The target is a bacterial DUF4188 domain-containing protein.

Target sequence: MVIPMPPIDPRRMSARIEGDFVVFLIGLRINAWHKPQKWFPALMAMPRMLQELAARPVEETGFLGHNGLNRHCIVQYWRSFDHLESYARAPDRSHFPAWTAFNARMKDSRGDVGIWHETYLVRAGDFEAIYSGMPPYGLGRVAERVPATGSRNAARGRLRTTAPTRD

Starting nanobody, numbered sequentially along the chain: EVQLVESGGGLVQPGGSLRLSCAASGRDFSNLNMGWFRQAPGKGRELVASIRAIFGGAYYPDSVEGRFTISRDNAKRMVYLQMNSLRAEDTAVYYCAAWPAYKTSGEAEYWGQGTQVTVSS

Folding the sequences together gives this model.
Amino acid sequence: MVIPMPPIDPRRMSARIEGDFVVFLIGLRINAWHKPQKWFPALMAMPRMLQELAARPVEETGFLGHNGLNRHCIVQYWRSFDHLESYARAPDRSHFPAWTAFNARMKDSRGDVGIWHETYLVRAGDFEAIYSGMPPYGLGRVAERVPATGSRNAARGRLRTTAPTRD
Amino acid sequence: EVQLVESGGGLVQPGGSLRLSCAASGRDFSNLNMGWFRQAPGKGRELVASIRAIFGGAYYPDSVEGRFTISRDNAKRMVYLQMNSLRAEDTAVYYCAAWPAYKTSGEAEYWGQGTQVTVSS
């Protein structure tokens, strides 16, 4: 089965998102390639975990979306750090079986599968994004996509989208 | 800017089925969460179904889970609510609503005019 590619927007597009948000980067490194029983289930769990999050409303999880599947680095967008932390602690694991299984595997890996993550807290307006000839991508999958015209034509103008224009 | 137009409301007997449609016009339909709210006389407006822009995840409160199904067709810019096993307490004006992918249903920004659903024998 061939999965259709999303249509592109040939215009220069920017992103608009109100309020603070969180960018979370997470990835896997396969350290013991000769142990597929260790890394293959962990690798396959990543898309299932994202699907579990996406099946819930933003109100419940604070999960806004992600940039696509890349085992080296998945970029996730979250409403707040508290939402991300609550998911990571999974107080009701019955609702997130893929997360529970993944967490158990990483606990047992003993370095056979490495994991890394970085978390960035973004204050409202402290970002800029541009997309040319792109389908919805990155932050533009979760934020409102707007043409990069007028004050949004240059990167500095996009960084000031939450500040009064007179200042 | 998004305009939403509901259709498909009407009178139906208890246990019957009805399918509501919502046509969306304007930009960026694929980047909007969509939902259905209802408001019975003398009551507040309540969410009965929502579907995420990203990944298509659907949510239902307990009062309608298993009976209502929301779906969307991005190519046609349509949102549907299939209502089965209807009860008298489902009688209400049903509103189509939309909000940006990063927002919650309590922050709905765009609303239709509503369509009446009446369940009575």

All structures and effects described here come from computational prediction, and none has been measured.

## Trial 1: R27Y/F55T

The model suggests that R27Y/F55T lowers affinity relative to the starting design. The binder's Phe55, in CDR2, rests against target Ala54 and His66, whereas threonine reaches only Ala54, and the neighbouring Ile54 loses target Val142. Position 27 in CDR1 stays peripheral with either side chain. The smaller, polar threonine may fill its site poorly, although the edits are not separated.

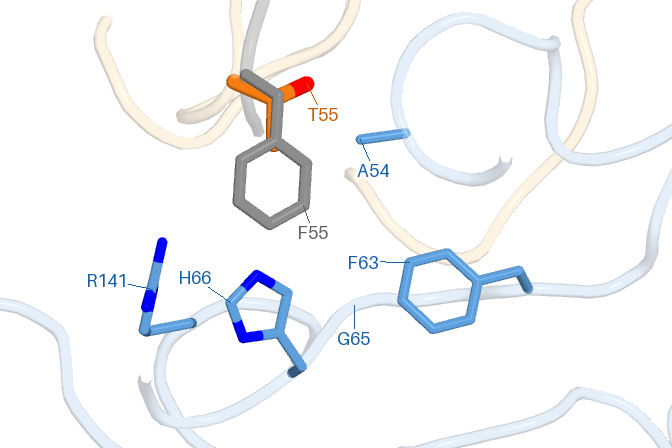
F55T near target Ala54 and His66, with the old side chain gray, the new one orange and target residues blue. In every panel, a dashed line is a polar contact in that particular model; the text goes by what most predictions agree on, which may be fewer bonds.

## Trial 2: R52K/G57D

The R52K/G57D variant is predicted to be a much worse binder than the running best, and it cannot be placed reliably on the target. In CDR2, Arg52 hydrogen-bonds to the backbone of target Arg56, Phe63 and Leu64, an arrangement that lysine's single amino group would struggle to reproduce. Aspartate also puts a charge where Gly57 grazes target Ala54 and Ala55. Either edit could be responsible.

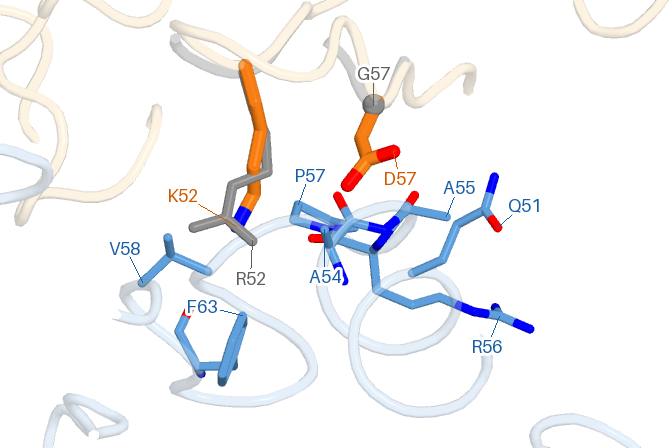
R52K/G57D laid onto the earlier design's pose, near target Ala54, Ala55, Arg56 and Phe63.

## Trial 3: R27K/K103R

If the binder acquires R27K/K103R, the complex is expected to be far less stable, and no dependable binding geometry emerges. Arg27 only brushes target Pro147, while Lys103 in CDR3 forms a salt bridge with target Glu18. Both edits preserve charge, so a difference in side-chain shape may matter.

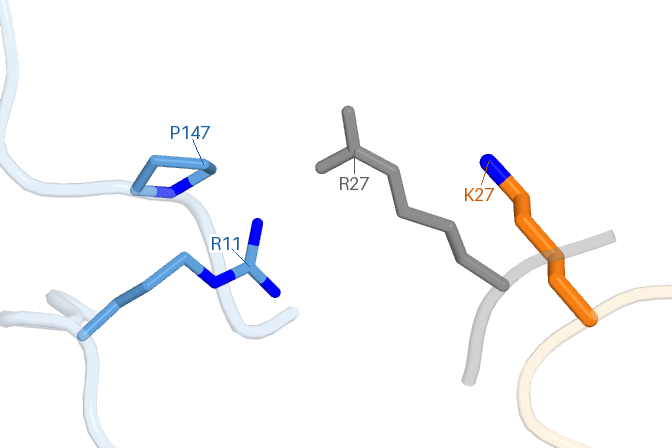
R27K with target Arg11 and Pro147.

## Trial 4: Y102F/T104H

With Y102F/T104H installed, the binder is predicted to be greatly inferior, and its placement becomes uncertain. In CDR3, Tyr102 lies against target Ile17, Glu18 and Leu64 and hydrogen-bonds to the Glu18 backbone. Phenylalanine lacks the hydroxyl for that bond, and histidine adds bulk where Thr104 meets target Glu59. Either change could disturb the loop's fit.

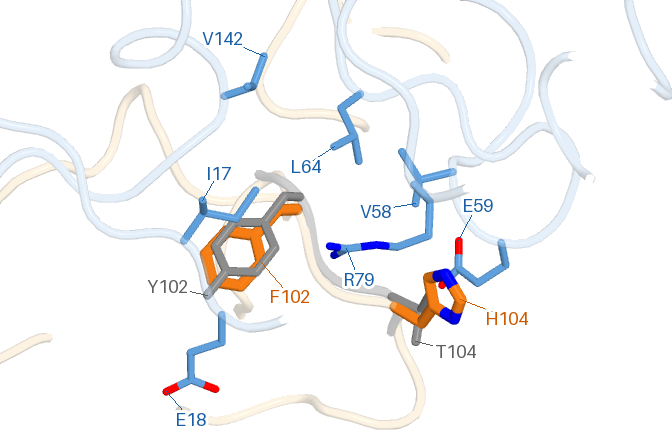
Y102F/T104H among target Ile17, Glu18, Glu59 and Leu64.

## Trial 5: R27K

R27K alone is likely to be neutral for binding. The binder gives up its glancing contact with target Pro147 at no apparent cost. This points to K103R, alone or in combination, as the source of the loss in trial 3.

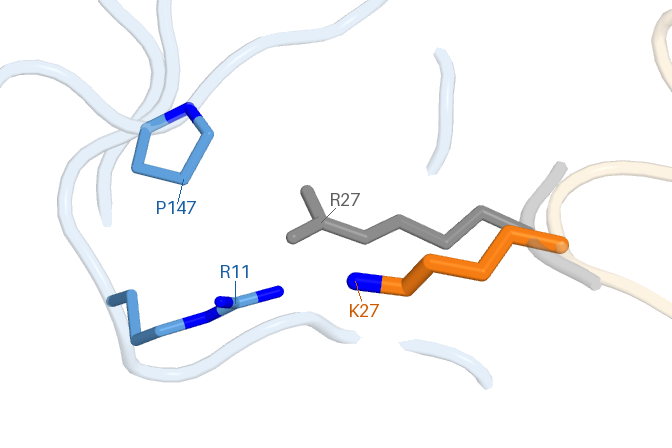
R27K beside target Arg11 and Pro147.

## Trial 6: N31Y

The model suggests that N31Y leaves affinity about where it was. Asn31 in CDR1 hydrogen-bonds to the backbone of target Ala143 and touches Arg145, whereas tyrosine leans on target Pro136. The binder also loses the salt bridge from Asp28 to target Arg145 and the contact from Ile54 to target Val142. New ring packing may offset these losses, but the starting design remains the running best.

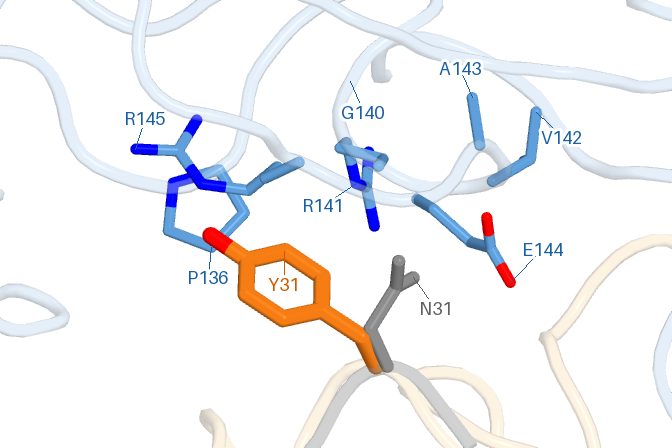
N31Y with target Pro136, Ala143 and Arg145.

## Trial 7: F55L/A58K

The F55L/A58K variant is predicted to bind far worse than the running best and has no trustworthy docked position. Leucine replaces the ring lying against target Ala54 and His66, and lysine adds a long, charged chain where the binder's Ala58 skims target Ala55. This trial cannot apportion the loss between them.

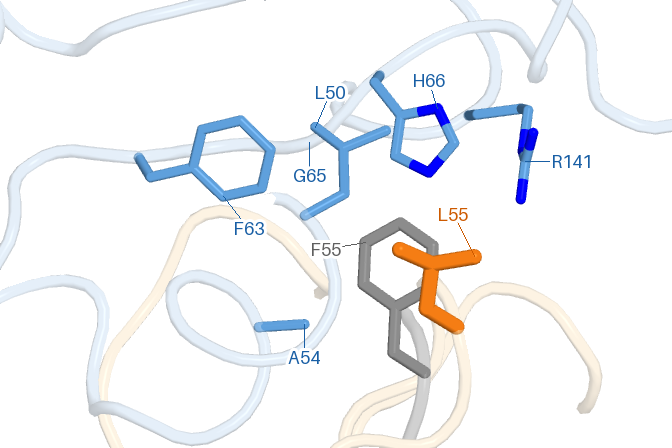
F55L near target Ala54, Phe63 and His66.

## Trial 8: I54F/P100L

If the binder acquires I54F/P100L, the complex is expected to be more stable. Ile54 contacts target Arg141 and Val142, while phenylalanine keeps Arg141 and reaches Pro136. In CDR3, Pro100 has no consistent partner, but leucine settles against target Glu144, and Tyr102 gains contact with target Val142. The larger nonpolar side chains plausibly bury more surface, though neither can be credited alone. Both edits enter the running best.

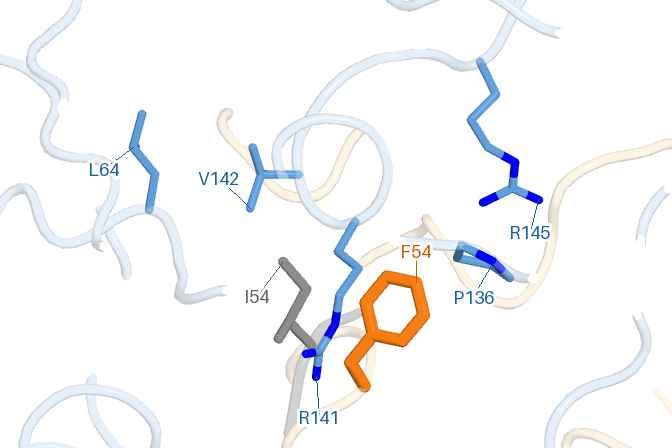
I54F with target Pro136, Arg141 and Val142.

## Trial 9: F55L/A108P

With F55L/A108P installed, the binder is predicted to be far inferior, and its position on the target is unresolved. Phe55 in the running best covers target Ala54, Gly65 and His66. The binder's Ala108 makes no lasting contact, so any harm from proline would probably be indirect, through restriction of the CDR3 backbone.

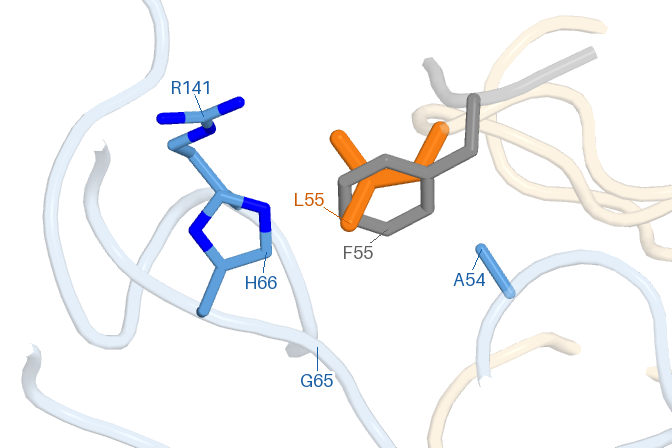
F55L beside target Ala54, Gly65 and His66.

## Trial 10: D28M

D28M is likely to be neutral for binding relative to the running best. Methionine gives up the contact and salt bridge that Asp28 makes with target Arg145 and finds no replacement. This ion pair appears dispensable, perhaps because water competes for it. The edit is not retained.

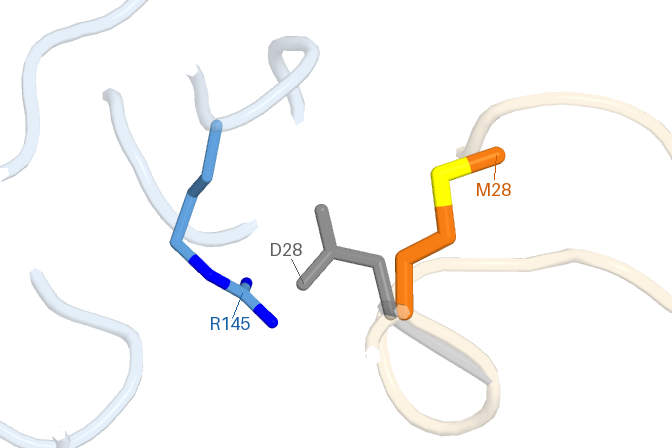
D28M with target Arg145.

## Trial 11: Y59D

The model suggests that Y59D lowers affinity sharply. Both side chains at this CDR2 position touch target Pro57, but a small carboxylate is a poor substitute for an aromatic face against a proline ring. The binder's Tyr102 also loses target Val142. The quality of the Pro57 contact probably matters more than its mere presence.

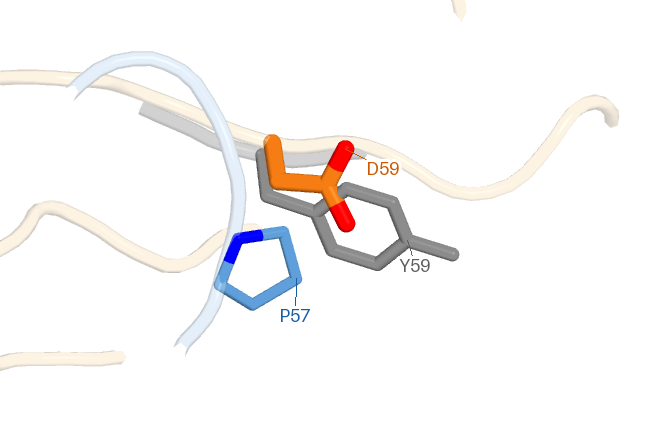
Y59D with target Pro57.

## Trial 12: F55Y/L100P

The F55Y/L100P variant is predicted to bind about as well as the running best. Tyrosine keeps the contacts with target Ala54, Gly65 and His66 and adds a hydrogen bond to the His66 backbone. Restoring proline at binder position 100 removes the contact with target Glu144. The effects may cancel, or both may be small, and neither edit is kept.

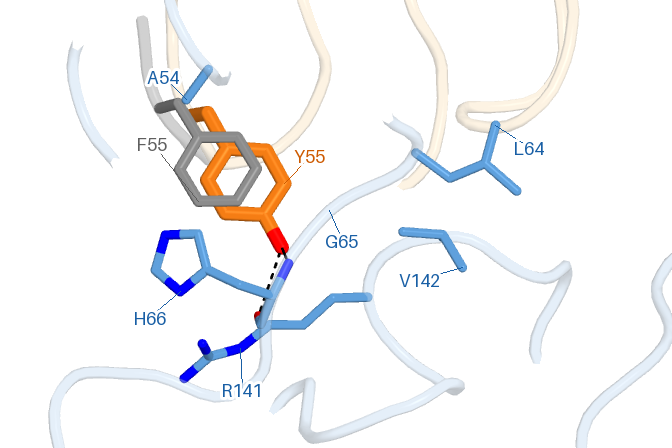
F55Y with target Ala54, Gly65 and His66.

## Trial 13: Y102M

If the binder acquires Y102M, the complex is expected to be less stable. Methionine retains contact with target Ile17, Leu64, Val142 and Ala143, and its backbone gains a hydrogen bond to target Arg79. However, it loses tyrosine's packing and hydrogen bond with target Glu18, and the binder's Lys103 loses its salt bridge to that residue. Nonpolar bulk alone seems insufficient here.

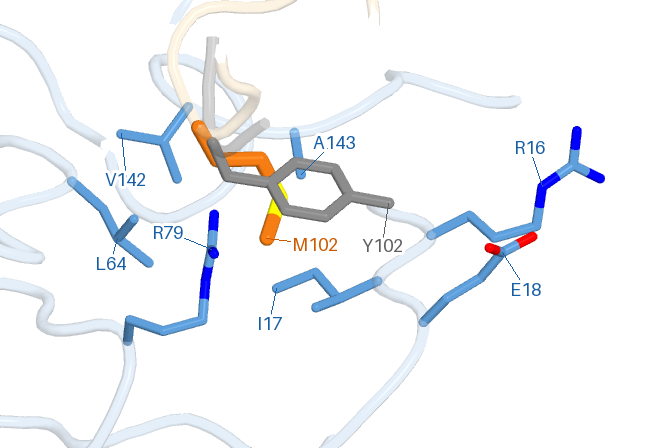
Y102M among target Ile17, Glu18, Leu64 and Arg79.

## Trial 14: F55R/Y102F

With F55R/Y102F installed, the binder is predicted to be inferior. Arginine makes no persistent contact in the patch that Phe55 covers. Phe102 preserves most of tyrosine's packing and gains a backbone hydrogen bond to target Arg79, but loses the bond to the target's Glu18 backbone. A useful hydroxyl would fit trials 4 and 13, although F55R could also account for this decline.

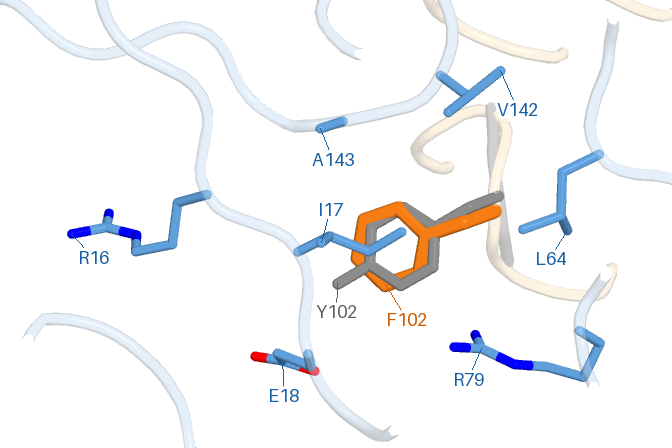
Y102F among target Ile17, Glu18, Leu64 and Arg79.

## Trial 15: F55L

F55L alone is likely to be beneficial for binding, and it joins the running best. Leucine keeps target Ala54 and exchanges Gly65 and His66 for Phe63. Its branched, nonpolar side chain may fit this spot better than a flat ring. The result implicates A108P in trial 9 and, less directly because the background differs, A58K in trial 7.

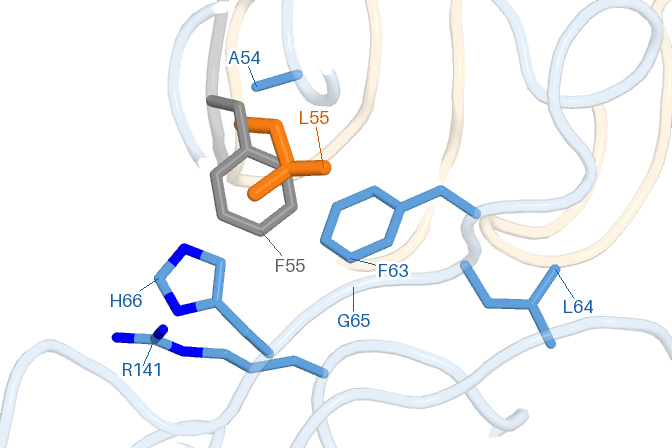
F55L with target Ala54, Phe63, Gly65 and His66.

## Trial 16: K103Y/S105K

The model suggests that K103Y/S105K reduces affinity greatly, and it yields no reliable arrangement of the complex. Tyrosine cannot form Lys103's salt bridge with target Glu18, and lysine replaces the compact Ser105 that hydrogen-bonds to target Glu59. A positive charge near that glutamate evidently does not rescue the pair, though the separate effects are unknown.

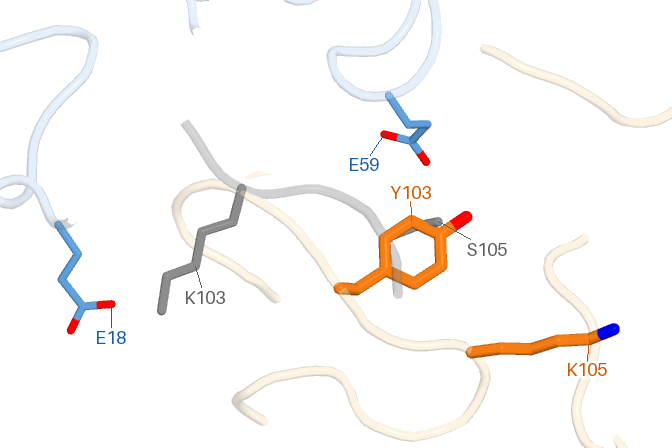
K103Y/S105K laid onto the earlier design's pose, with target Glu18 and Glu59.

## Trial 17: G57W/A101P

The G57W/A101P variant is predicted to bind better than the running best, and both edits are carried forward. Where Gly57 hardly meets the target, tryptophan spreads across Ala54, Phe63, Gly65 and His66. Pro101 keeps alanine's contact with target Val142, adds Ala143 and may stiffen CDR3.

The binder also repositions, bringing Asn31, Phe54 and Leu55 against target Glu144, Arg145 and Arg141, respectively. It gives up the Asp28 salt bridge and the hydrogen bonds from Asn31 and Arg52 to the backbone of target Ala143 and Arg56. Broader packing appears to outweigh these losses, but neither edit is isolated.

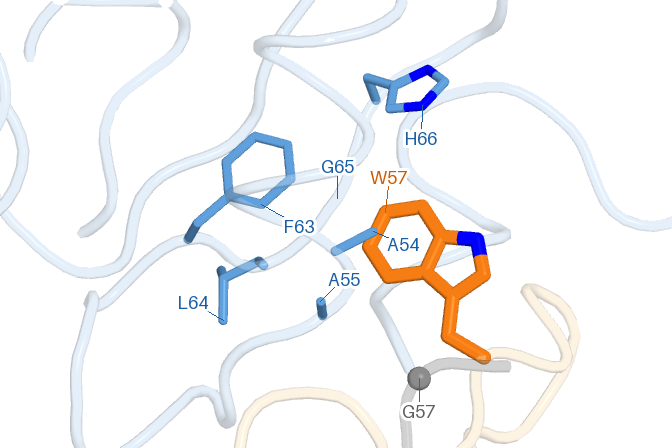
G57W with target Ala54, Phe63, Gly65 and His66.

## Trial 18: A53S/S105T

If the binder acquires A53S/S105T, the complex is expected to be less stable. Position 53 remains at the fringe of target Arg141, and Thr105 keeps serine's hydrogen bond to target Glu59 while adding further contact with it. The binder moves again: Phe54 trades target Pro136 and Arg145 for His66, Asn31 leaves target Glu144, and hydrogen bonds return to the backbone of target Val142 and Ala143. The local contacts do not explain the decline, which may stem from this rearrangement.

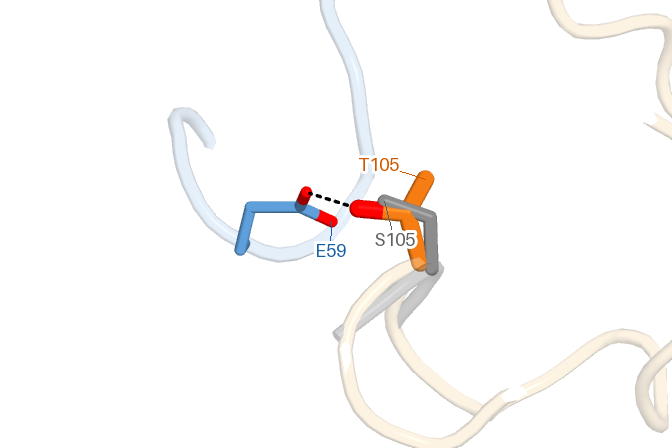
S105T with target Glu59.

## Final design and interface preferences

The best design overall comes from trial 17 and carries I54F/F55L/G57W/P100L/A101P. It is predicted to bind far better than the starting design, with a confidently modelled interface.

Final sequence: EVQLVESGGGLVQPGGSLRLSCAASGRDFSNLNMGWFRQAPGKGRELVASIRAFLGWAYYPDSVEGRFTISRDNAKRMVYLQMNSLRAEDTAVYYCAAWLPYKTSGEAEYWGQGTQVTVSS

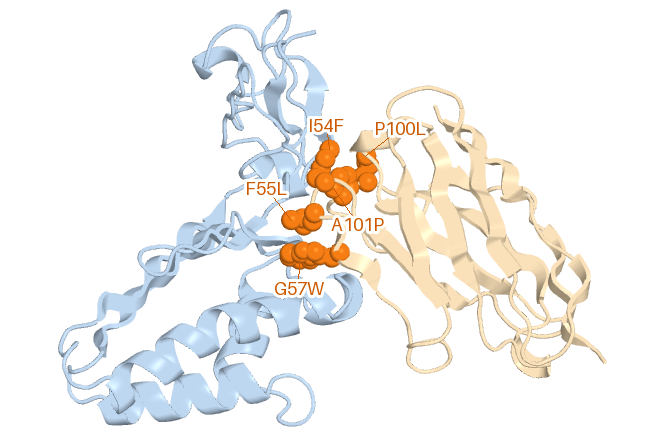
The final complex, with the target pale blue, the binder pale orange and side chains that differ from the start as orange spheres.

The predictions favor broad nonpolar coverage from CDR2 and CDR3. In CDR2, this means Phe54 against target Pro136, Arg141 and Arg145, Leu55 beside target Arg141, Trp57 over target Ala54, Phe63, Gly65 and His66, and Tyr59 against target Pro57. In CDR3, Leu100 and Pro101 cover target Val142 to Glu144, while Tyr102 lies against target Ile17, Glu18 and Leu64. The support for positions 54, 57, 100 and 101 comes from paired edits.

The predictions also favor retaining Arg52, which bonds to the target backbone, and the small polar Thr104 and Ser105 at target Glu59. Lys103 is worth keeping, although its salt bridge is not among the final contacts. CDR1 positions 27, 28 and 31 appear more tolerant.

The clearest edits to avoid are aspartate at binder position 59 and methionine at 102. Paired trials also argue against arginine at 103, proline at 108 and, less firmly, threonine or arginine at 55, aspartate at 57 and lysine at 58.